Mutating a minibinder against SarZ

The target is the HTH-type transcriptional regulator SarZ from Clostridia.

Target sequence: MTDSLKLHNQTGFPVYLCAKQLYNKLNELLMPYDLTYTQMIVMMYLWEVGESNVKEASEALLLDPSTLTPILKRLESKGYITRQRDEEDERSLTIKPTENGMLLKKEVSGIPAEANKIFGLTQEESKALRSLIYKALDNMERDRKNGGN

Starting binder sequence: SREERRAELEARLLELRQQIEALRQQKEVVQGLFWDAYDAGDKEGAQRYANEVKAIRQQISALFFQMAEVKRQLRQ

Predicted starting complex, target first:
């Protein structure tokens, strides 16, 4: 029988360590870009979708609006995004990258790959890991919406 | 005149873009120094170069804010 209290038998502990180590590496690499890791994630989302609103971004990033709004305000103050009232729905704010924010995309494009080198995984292993992590995230989201407990 | 004002605003846009490009070239030099220090394990050097790059980025951002204001005036 596996001793469930030993750290190396825990799935949660190595996931926590991987996330912590990746976070630290990304913050080191992002120093010259004047971005925190979370700000980088929001920019990556906006670069992918082109434009969004707080509700859509909150749902996509699994960040509630109270956490997301300060991040957006900081990015706006840095000149990387705009937040403008939607012409079709004046109660909604359209969020999109600025010209300066789009230039930033090209400059940071190699940073995630460089940070991921700490894992020492092949492309196939990285894809498999990513698939399992997103499967777990999808399961947790499904349970939460269905009243999960 | 309106034509003179428009020509002045367009000249300001050109000047601002030239300033941004000069700062971007300076930024690329310092960015290279950051990577050299990072790869060499020189943490103090990498931090100093990162701060210099950050300062240049803030100057570039300020110029983009000025460009946005000039563009707003051109639309009036």
């Amino acid at each position: 029988m596996t001793d469930s209290l030993k750290l190396h038998n825990q799935t949660g502990f190595p996931v926590y360590l991987c996330a912590k180590q990746l976070y630290n590496k990304l913050n080191e690499l992002l120093m010259p870009y004047d971005l925190t890791y979370t700000q980088m994630i929001v920019m990556m989302y906006l670069w992918e979708v082109g434009e969004s609103n707080v509700k859509e971004a909150s749902e996509a990033l699994l960040l509630d609006p109270s956490t997301l709004t300060p991040i957006l305000k900081r990015l706006e103050s840095k000149g990387y995004i705009t937040r403008q009232r939607d012409e079709e729905d004046e109660r909604s704010l359209t969020i999109k990258p600025t010209e300066n924010g789009m230039l930033l995309k090209k400059e940071v494009s190699g940073i995630p790959a460089e940070a991921n080198k700490i894992f020492g995984l092949t492309q196939e292993e990285s894809k498999a890991l990513r698939s399992l992590i997103y499967k777990a995230l999808d399961n947790m989201e499904r349970d939460r919406k269905n009243g999960g407990n | 005149s309106r034509e003179e004002r428009r020509a002045e605003l367009e000249a300001r846009l050109l000047e601002l873009r030239q300033q941004i490009e000069a700062l971007r070239q300076q930024k690329e030099v310092v960015q290279g120094l950051f990577w050299d220090a990072y790869d060499a394990g020189d943490k103090e050097g990498a931090q100093r170069y990162a701060n210099e790059v950050k300062a240049i980025r803030q100057q570039i951002s300020a110029l983009f804010f000025q460009m946005a204001e000039v563009k707003r005036q051109l639309r009036q």

All structures and binding effects here are computed, not measured, and may be mistaken.

1. The F34N, Q58A variant is predicted to lose affinity for the target. In the starting binder, Phe34 on helix 1 rests against target Pro32, while Gln58 on helix 2 only grazes target Asp34. The variant cannot be placed reliably on the target. Losing the ring is a plausible cause, but this pair does not separate the mutations.

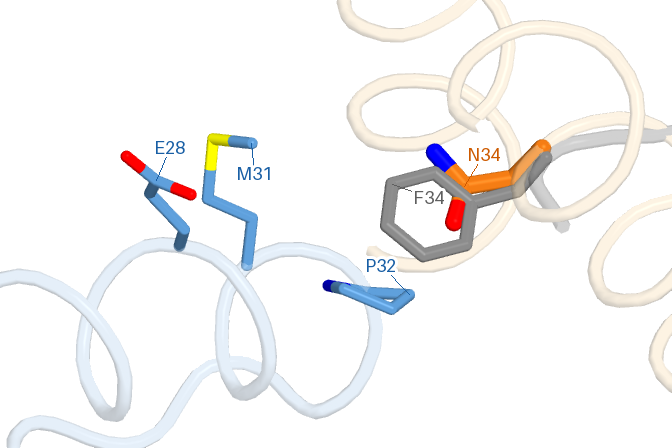
F34N overlaid on the earlier pose near target Glu28, Met31 and Pro32, with the old side chain gray, the new one orange and target residues blue. In every panel, a dashed line is a polar contact in that particular model; a bond that most other predictions lack is treated as absent in the text.

2. Versus the running best, still the starting design, F34V is probably the weaker binder. No dependable binding mode emerges. Valine keeps the position nonpolar, but likely offers target Pro32 too little surface to replace a flat ring.

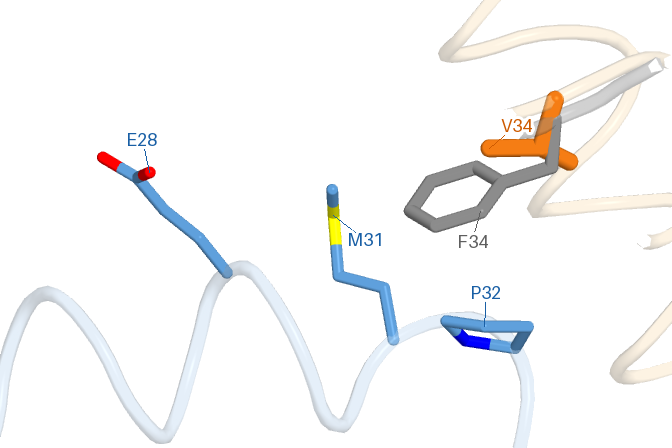
F34V overlaid on the earlier pose near target Glu28, Met31 and Pro32.

3. The F64H form is expected to grip the target less tightly. Binder Phe64, on helix 2, lies against target Glu99 and Asn100, whereas the histidine variant's placement is uncertain. Polar residues have carbon-rich stems, which may suit phenylalanine better than a smaller, more polar ring.

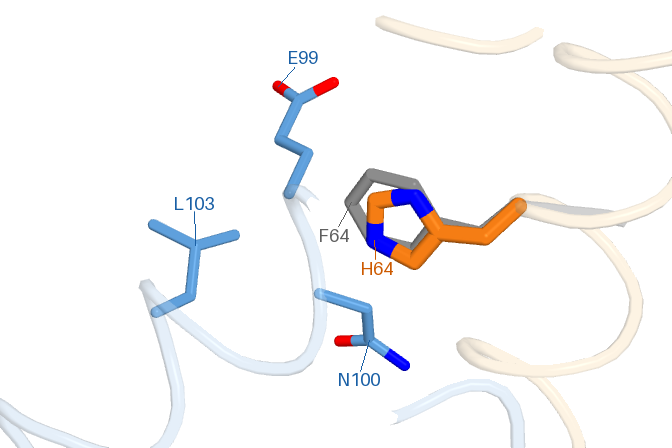
F64H overlaid on the earlier pose near target Glu99, Asn100 and Leu103.

4. I'd call Y38Q a predicted loser for binding the target. Binder Tyr38, on helix 1, hydrogen-bonds to target Lys25 and leans on Leu29. Glutamine yields no trustworthy complex: it can form hydrogen bonds, but presumably cannot also cover the leucine as a ring does.

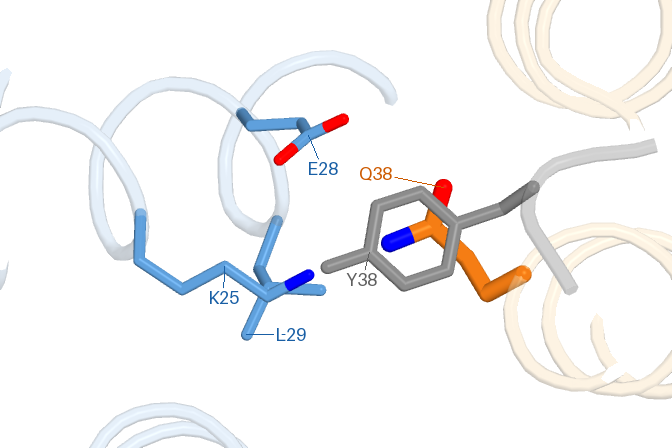
Y38Q with target Lys25, Glu28 and Leu29.

5. The F34M variant is modelled as losing affinity, and its position on the target is unresolved. Methionine is nonpolar and fairly large, but flexible, which suggests that the contact with target Pro32 depends on shape as well as greasiness.

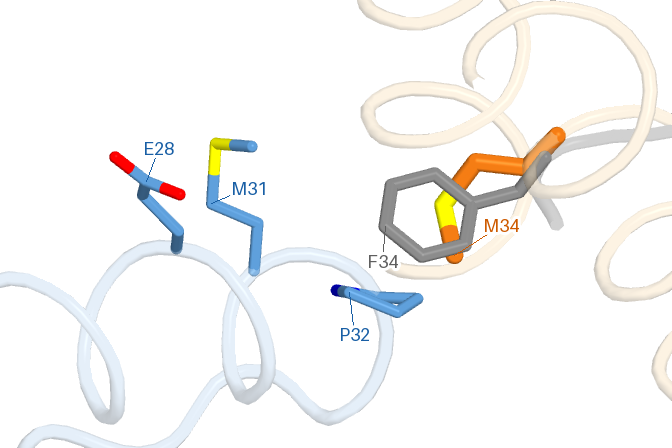
F34M overlaid on the earlier pose near target Glu28, Met31 and Pro32.

6. Versus the running best, W35F is probably the stronger binder, and it is carried forward. On helix 1, Trp35 touches target Leu29 and Ile111; Phe35 instead meets Pro32 and Tyr33. Binder Phe34 adds a contact with target Met31, and binder Tyr38 now touches and hydrogen-bonds to target Glu28. Binder Gln31 loses its hydrogen bond to target Tyr33, and binder Ala50 leaves Pro32. The gain may come from this wider resettling more than from the smaller ring itself.

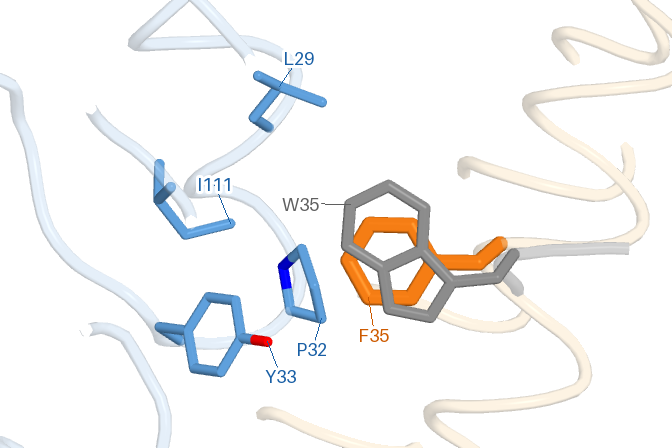
W35F with target Leu29, Pro32, Tyr33 and Ile111.

7. The Q31L, F34E form is predicted to grip the target far less tightly, and has no reliable placement. In the running best, Gln31 only brushes target Pro32, Tyr33 and Glu107, while Phe34 covers Met31 and Pro32. A charge on that nonpolar patch is probably costly, though the leucine's share is unknown.

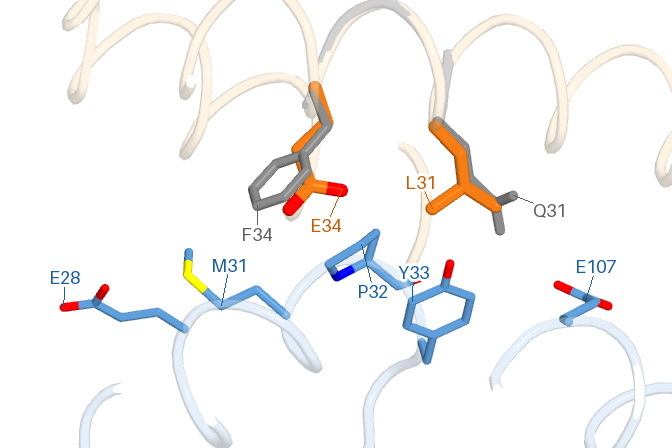
Q31L and F34E overlaid on the earlier pose near target Glu28, Met31, Pro32, Tyr33 and Glu107.

8. I'd call A68D a big predicted winner for binding, and it joins W35F in the running best. Neither alanine nor aspartate at this helix 2 position makes a lasting contact with the target, so the contacts do not explain the gain.

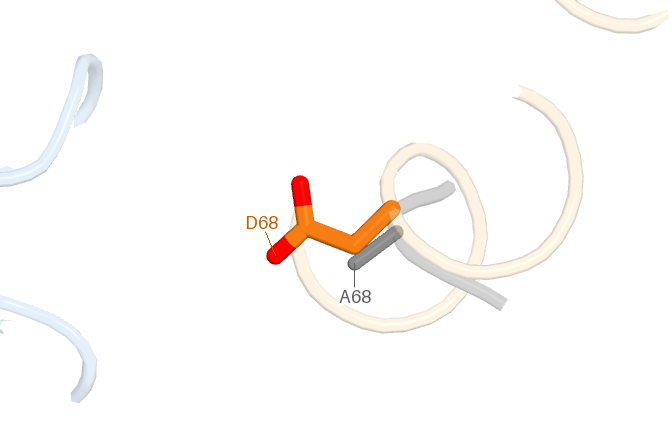
A68D, with no target residue close enough to draw.

9. The F64L variant is expected to lose a great deal of affinity. The fit of binder Phe64 against target Glu99 and Asn100 gives way to an uncertain complex. Since histidine also fares poorly, this spot seems to need a side chain that is both flat and nonpolar.

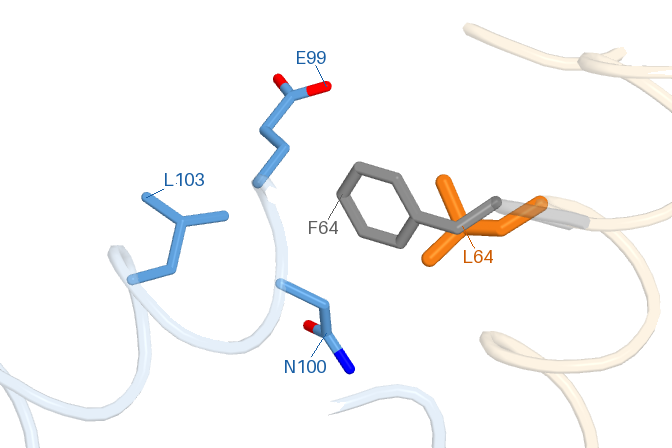
F64L with target Glu99, Asn100 and Leu103.

10. Versus the running best, the Q31V, V53S variant is probably the stronger binder, and both mutations are kept. On helix 1, Val31 settles against target Pro32 and Tyr33, which glutamine only skimmed. On helix 2, Ser53 keeps valine's contact with Pro32 and adds a hydrogen bond to its backbone. Closer nonpolar packing and a satisfied backbone carbonyl could each help, but neither mutation is tested alone.

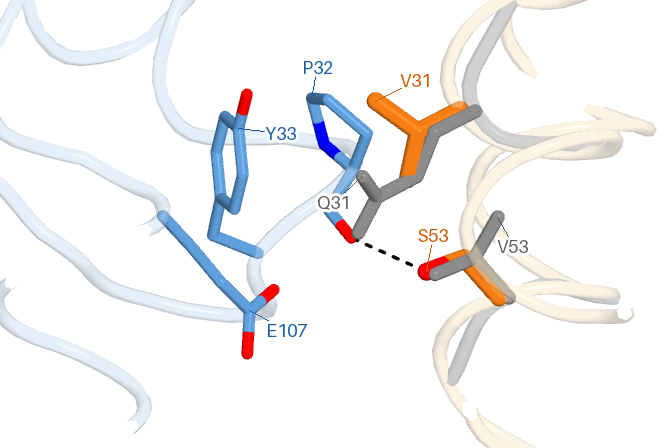
Q31V and V53S with target Pro32, Tyr33 and Glu107.

11. The F34I form is modelled as gripping the target much less tightly. Binder Ile34 still touches target Pro32 but misses Met31. Binder Val31 also leaves Pro32, and binder Tyr38 loses target Lys25 and Leu29, despite a new salt bridge from binder Lys71 to target Glu99. The Phe34 ring apparently helps seat its helix 1 neighbors in a way a branched chain cannot.

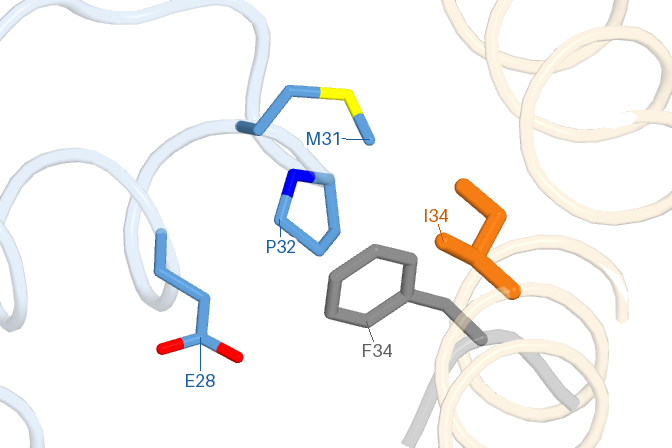
F34I with target Glu28, Met31 and Pro32.

12. I'd call R57D a heavy predicted loser for binding. Binder Arg57, on helix 2, hydrogen-bonds to the backbone of target Pro32, lies against Tyr33 and forms a salt bridge with Glu107. With aspartate, no convincing complex forms. It is short, cannot donate that hydrogen bond and is likely repelled by the glutamate.

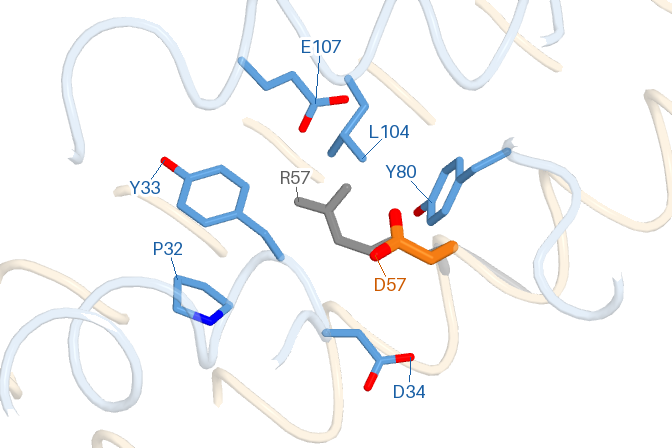
R57D overlaid on the earlier pose near target Pro32, Tyr33, Asp34 and Glu107.

13. The F35W variant is predicted to roughly keep the affinity of the running best, which retains Phe35. Tryptophan preserves the contacts with target Pro32 and Tyr33, reaches Leu29 and Ile111, and hydrogen-bonds to Tyr33. However, binder Arg24 loses its salt bridge to target Glu107, perhaps offsetting those gains. Phenylalanine's earlier advantage thus seems to depend on the surrounding sequence.

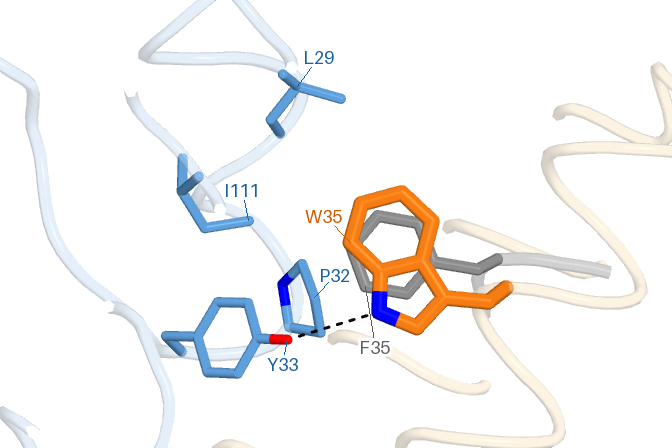
F35W with target Leu29, Pro32, Tyr33 and Ile111.

14. Versus the running best, R57K is probably a far weaker binder. Lysine abandons target Pro32, Tyr33 and Glu107, instead touching Tyr80 and Asp34 and forming a salt bridge with the latter. Positive charge alone appears insufficient: arginine's broad, flat tip can bond in several directions while resting against a ring.

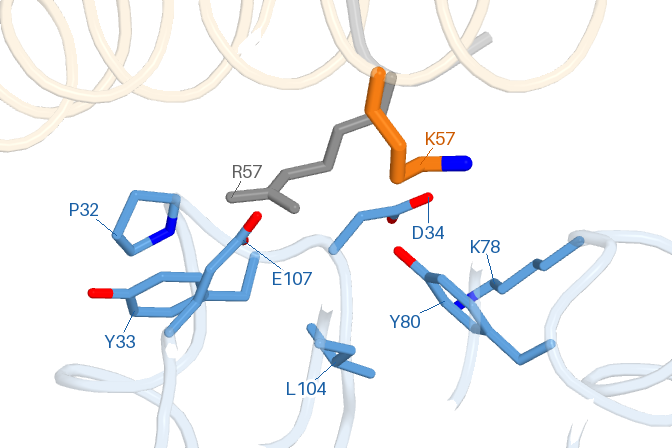
R57K with target Pro32, Tyr33, Asp34, Tyr80 and Glu107.

15. The S53M form is expected to grip the target far less tightly. Methionine touches target Pro32 but lacks serine's hydrogen bond to its backbone. Binder Val31 loses target Pro32 and Tyr33, and binder Phe35 loses Tyr33, although binder Lys71 gains a salt bridge to target Glu99. The longer side chain may crowd helix 1 away from this patch.

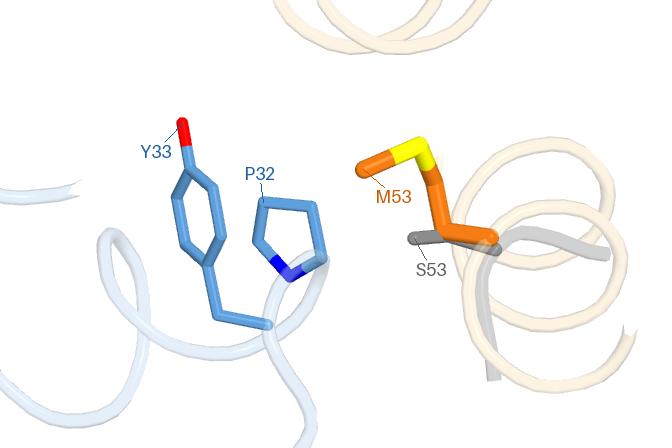
S53M with target Pro32 and Tyr33.

16. I'd call S53F a major predicted loser for binding. The ring touches target Pro32 and Tyr33, but the backbone hydrogen bond disappears. Binder Phe35 trades target Tyr33 for Leu29, binder Tyr38 loses target Lys25 and Leu29, and binder Arg57 gains target Asp34 and Tyr80. As with methionine, bulk seems to displace neighbors from a spot that accommodates valine or serine.

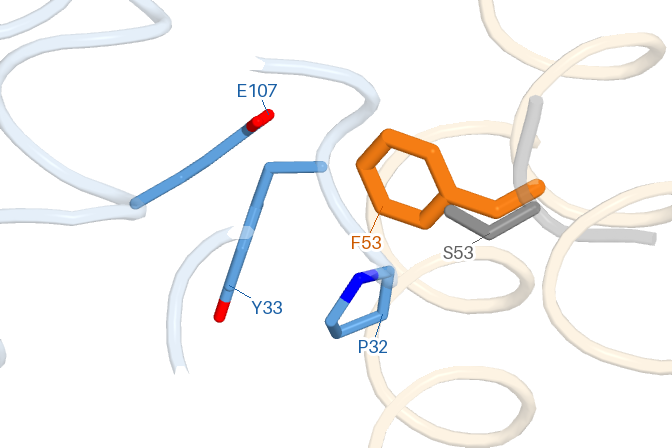
S53F with target Pro32, Tyr33 and Glu107.

The best design overall carries Q31V, W35F, V53S and A68D. It is predicted to bind far better than the starting design, with a confidently modelled interface.

Final binder sequence: SREERRAELEARLLELRQQIEALRQQKEVVVGLFFDAYDAGDKEGAQRYANESKAIRQQISALFFQMDEVKRQLRQ

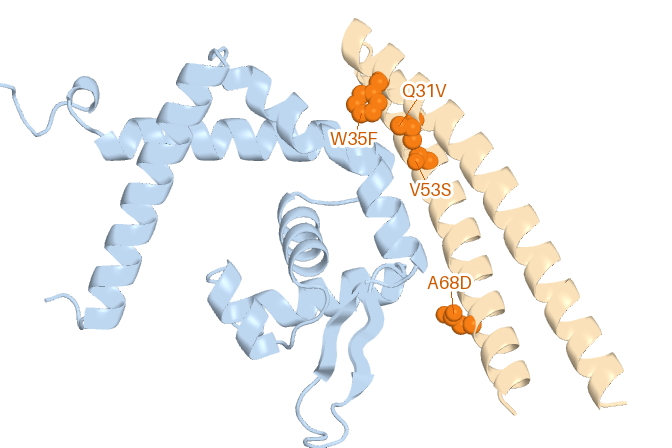
The final complex, with the target pale blue, the binder pale orange and side chains that differ from the start as orange spheres.

The predictions favor a binder that closely surrounds target Met31, Pro32 and Tyr33. That calls for phenylalanine at binder position 34, an aromatic ring at 35, and compact side chains at 31 and 53, where valine and serine do well together. Binder Arg57 links this patch to target Glu107. On either side, the predictions favor binder Tyr38 against target Lys25, Glu28 and Leu29, and binder Phe64 against target Glu99, Asn100 and Leu103. Aspartate at binder position 68 is strongly favored, for reasons the contacts leave open.

The final model also has salt bridges from binder Arg17 to target Glu99 and from binder Arg24 and Lys27 to target Glu107, plus a hydrogen bond from binder Ser61 to the backbone of target Lys78, though no variant mutates these positions. The predictions argue against giving up the rings at binder positions 34, 38 or 64, adding bulk at 53, or replacing Arg57, even with lysine.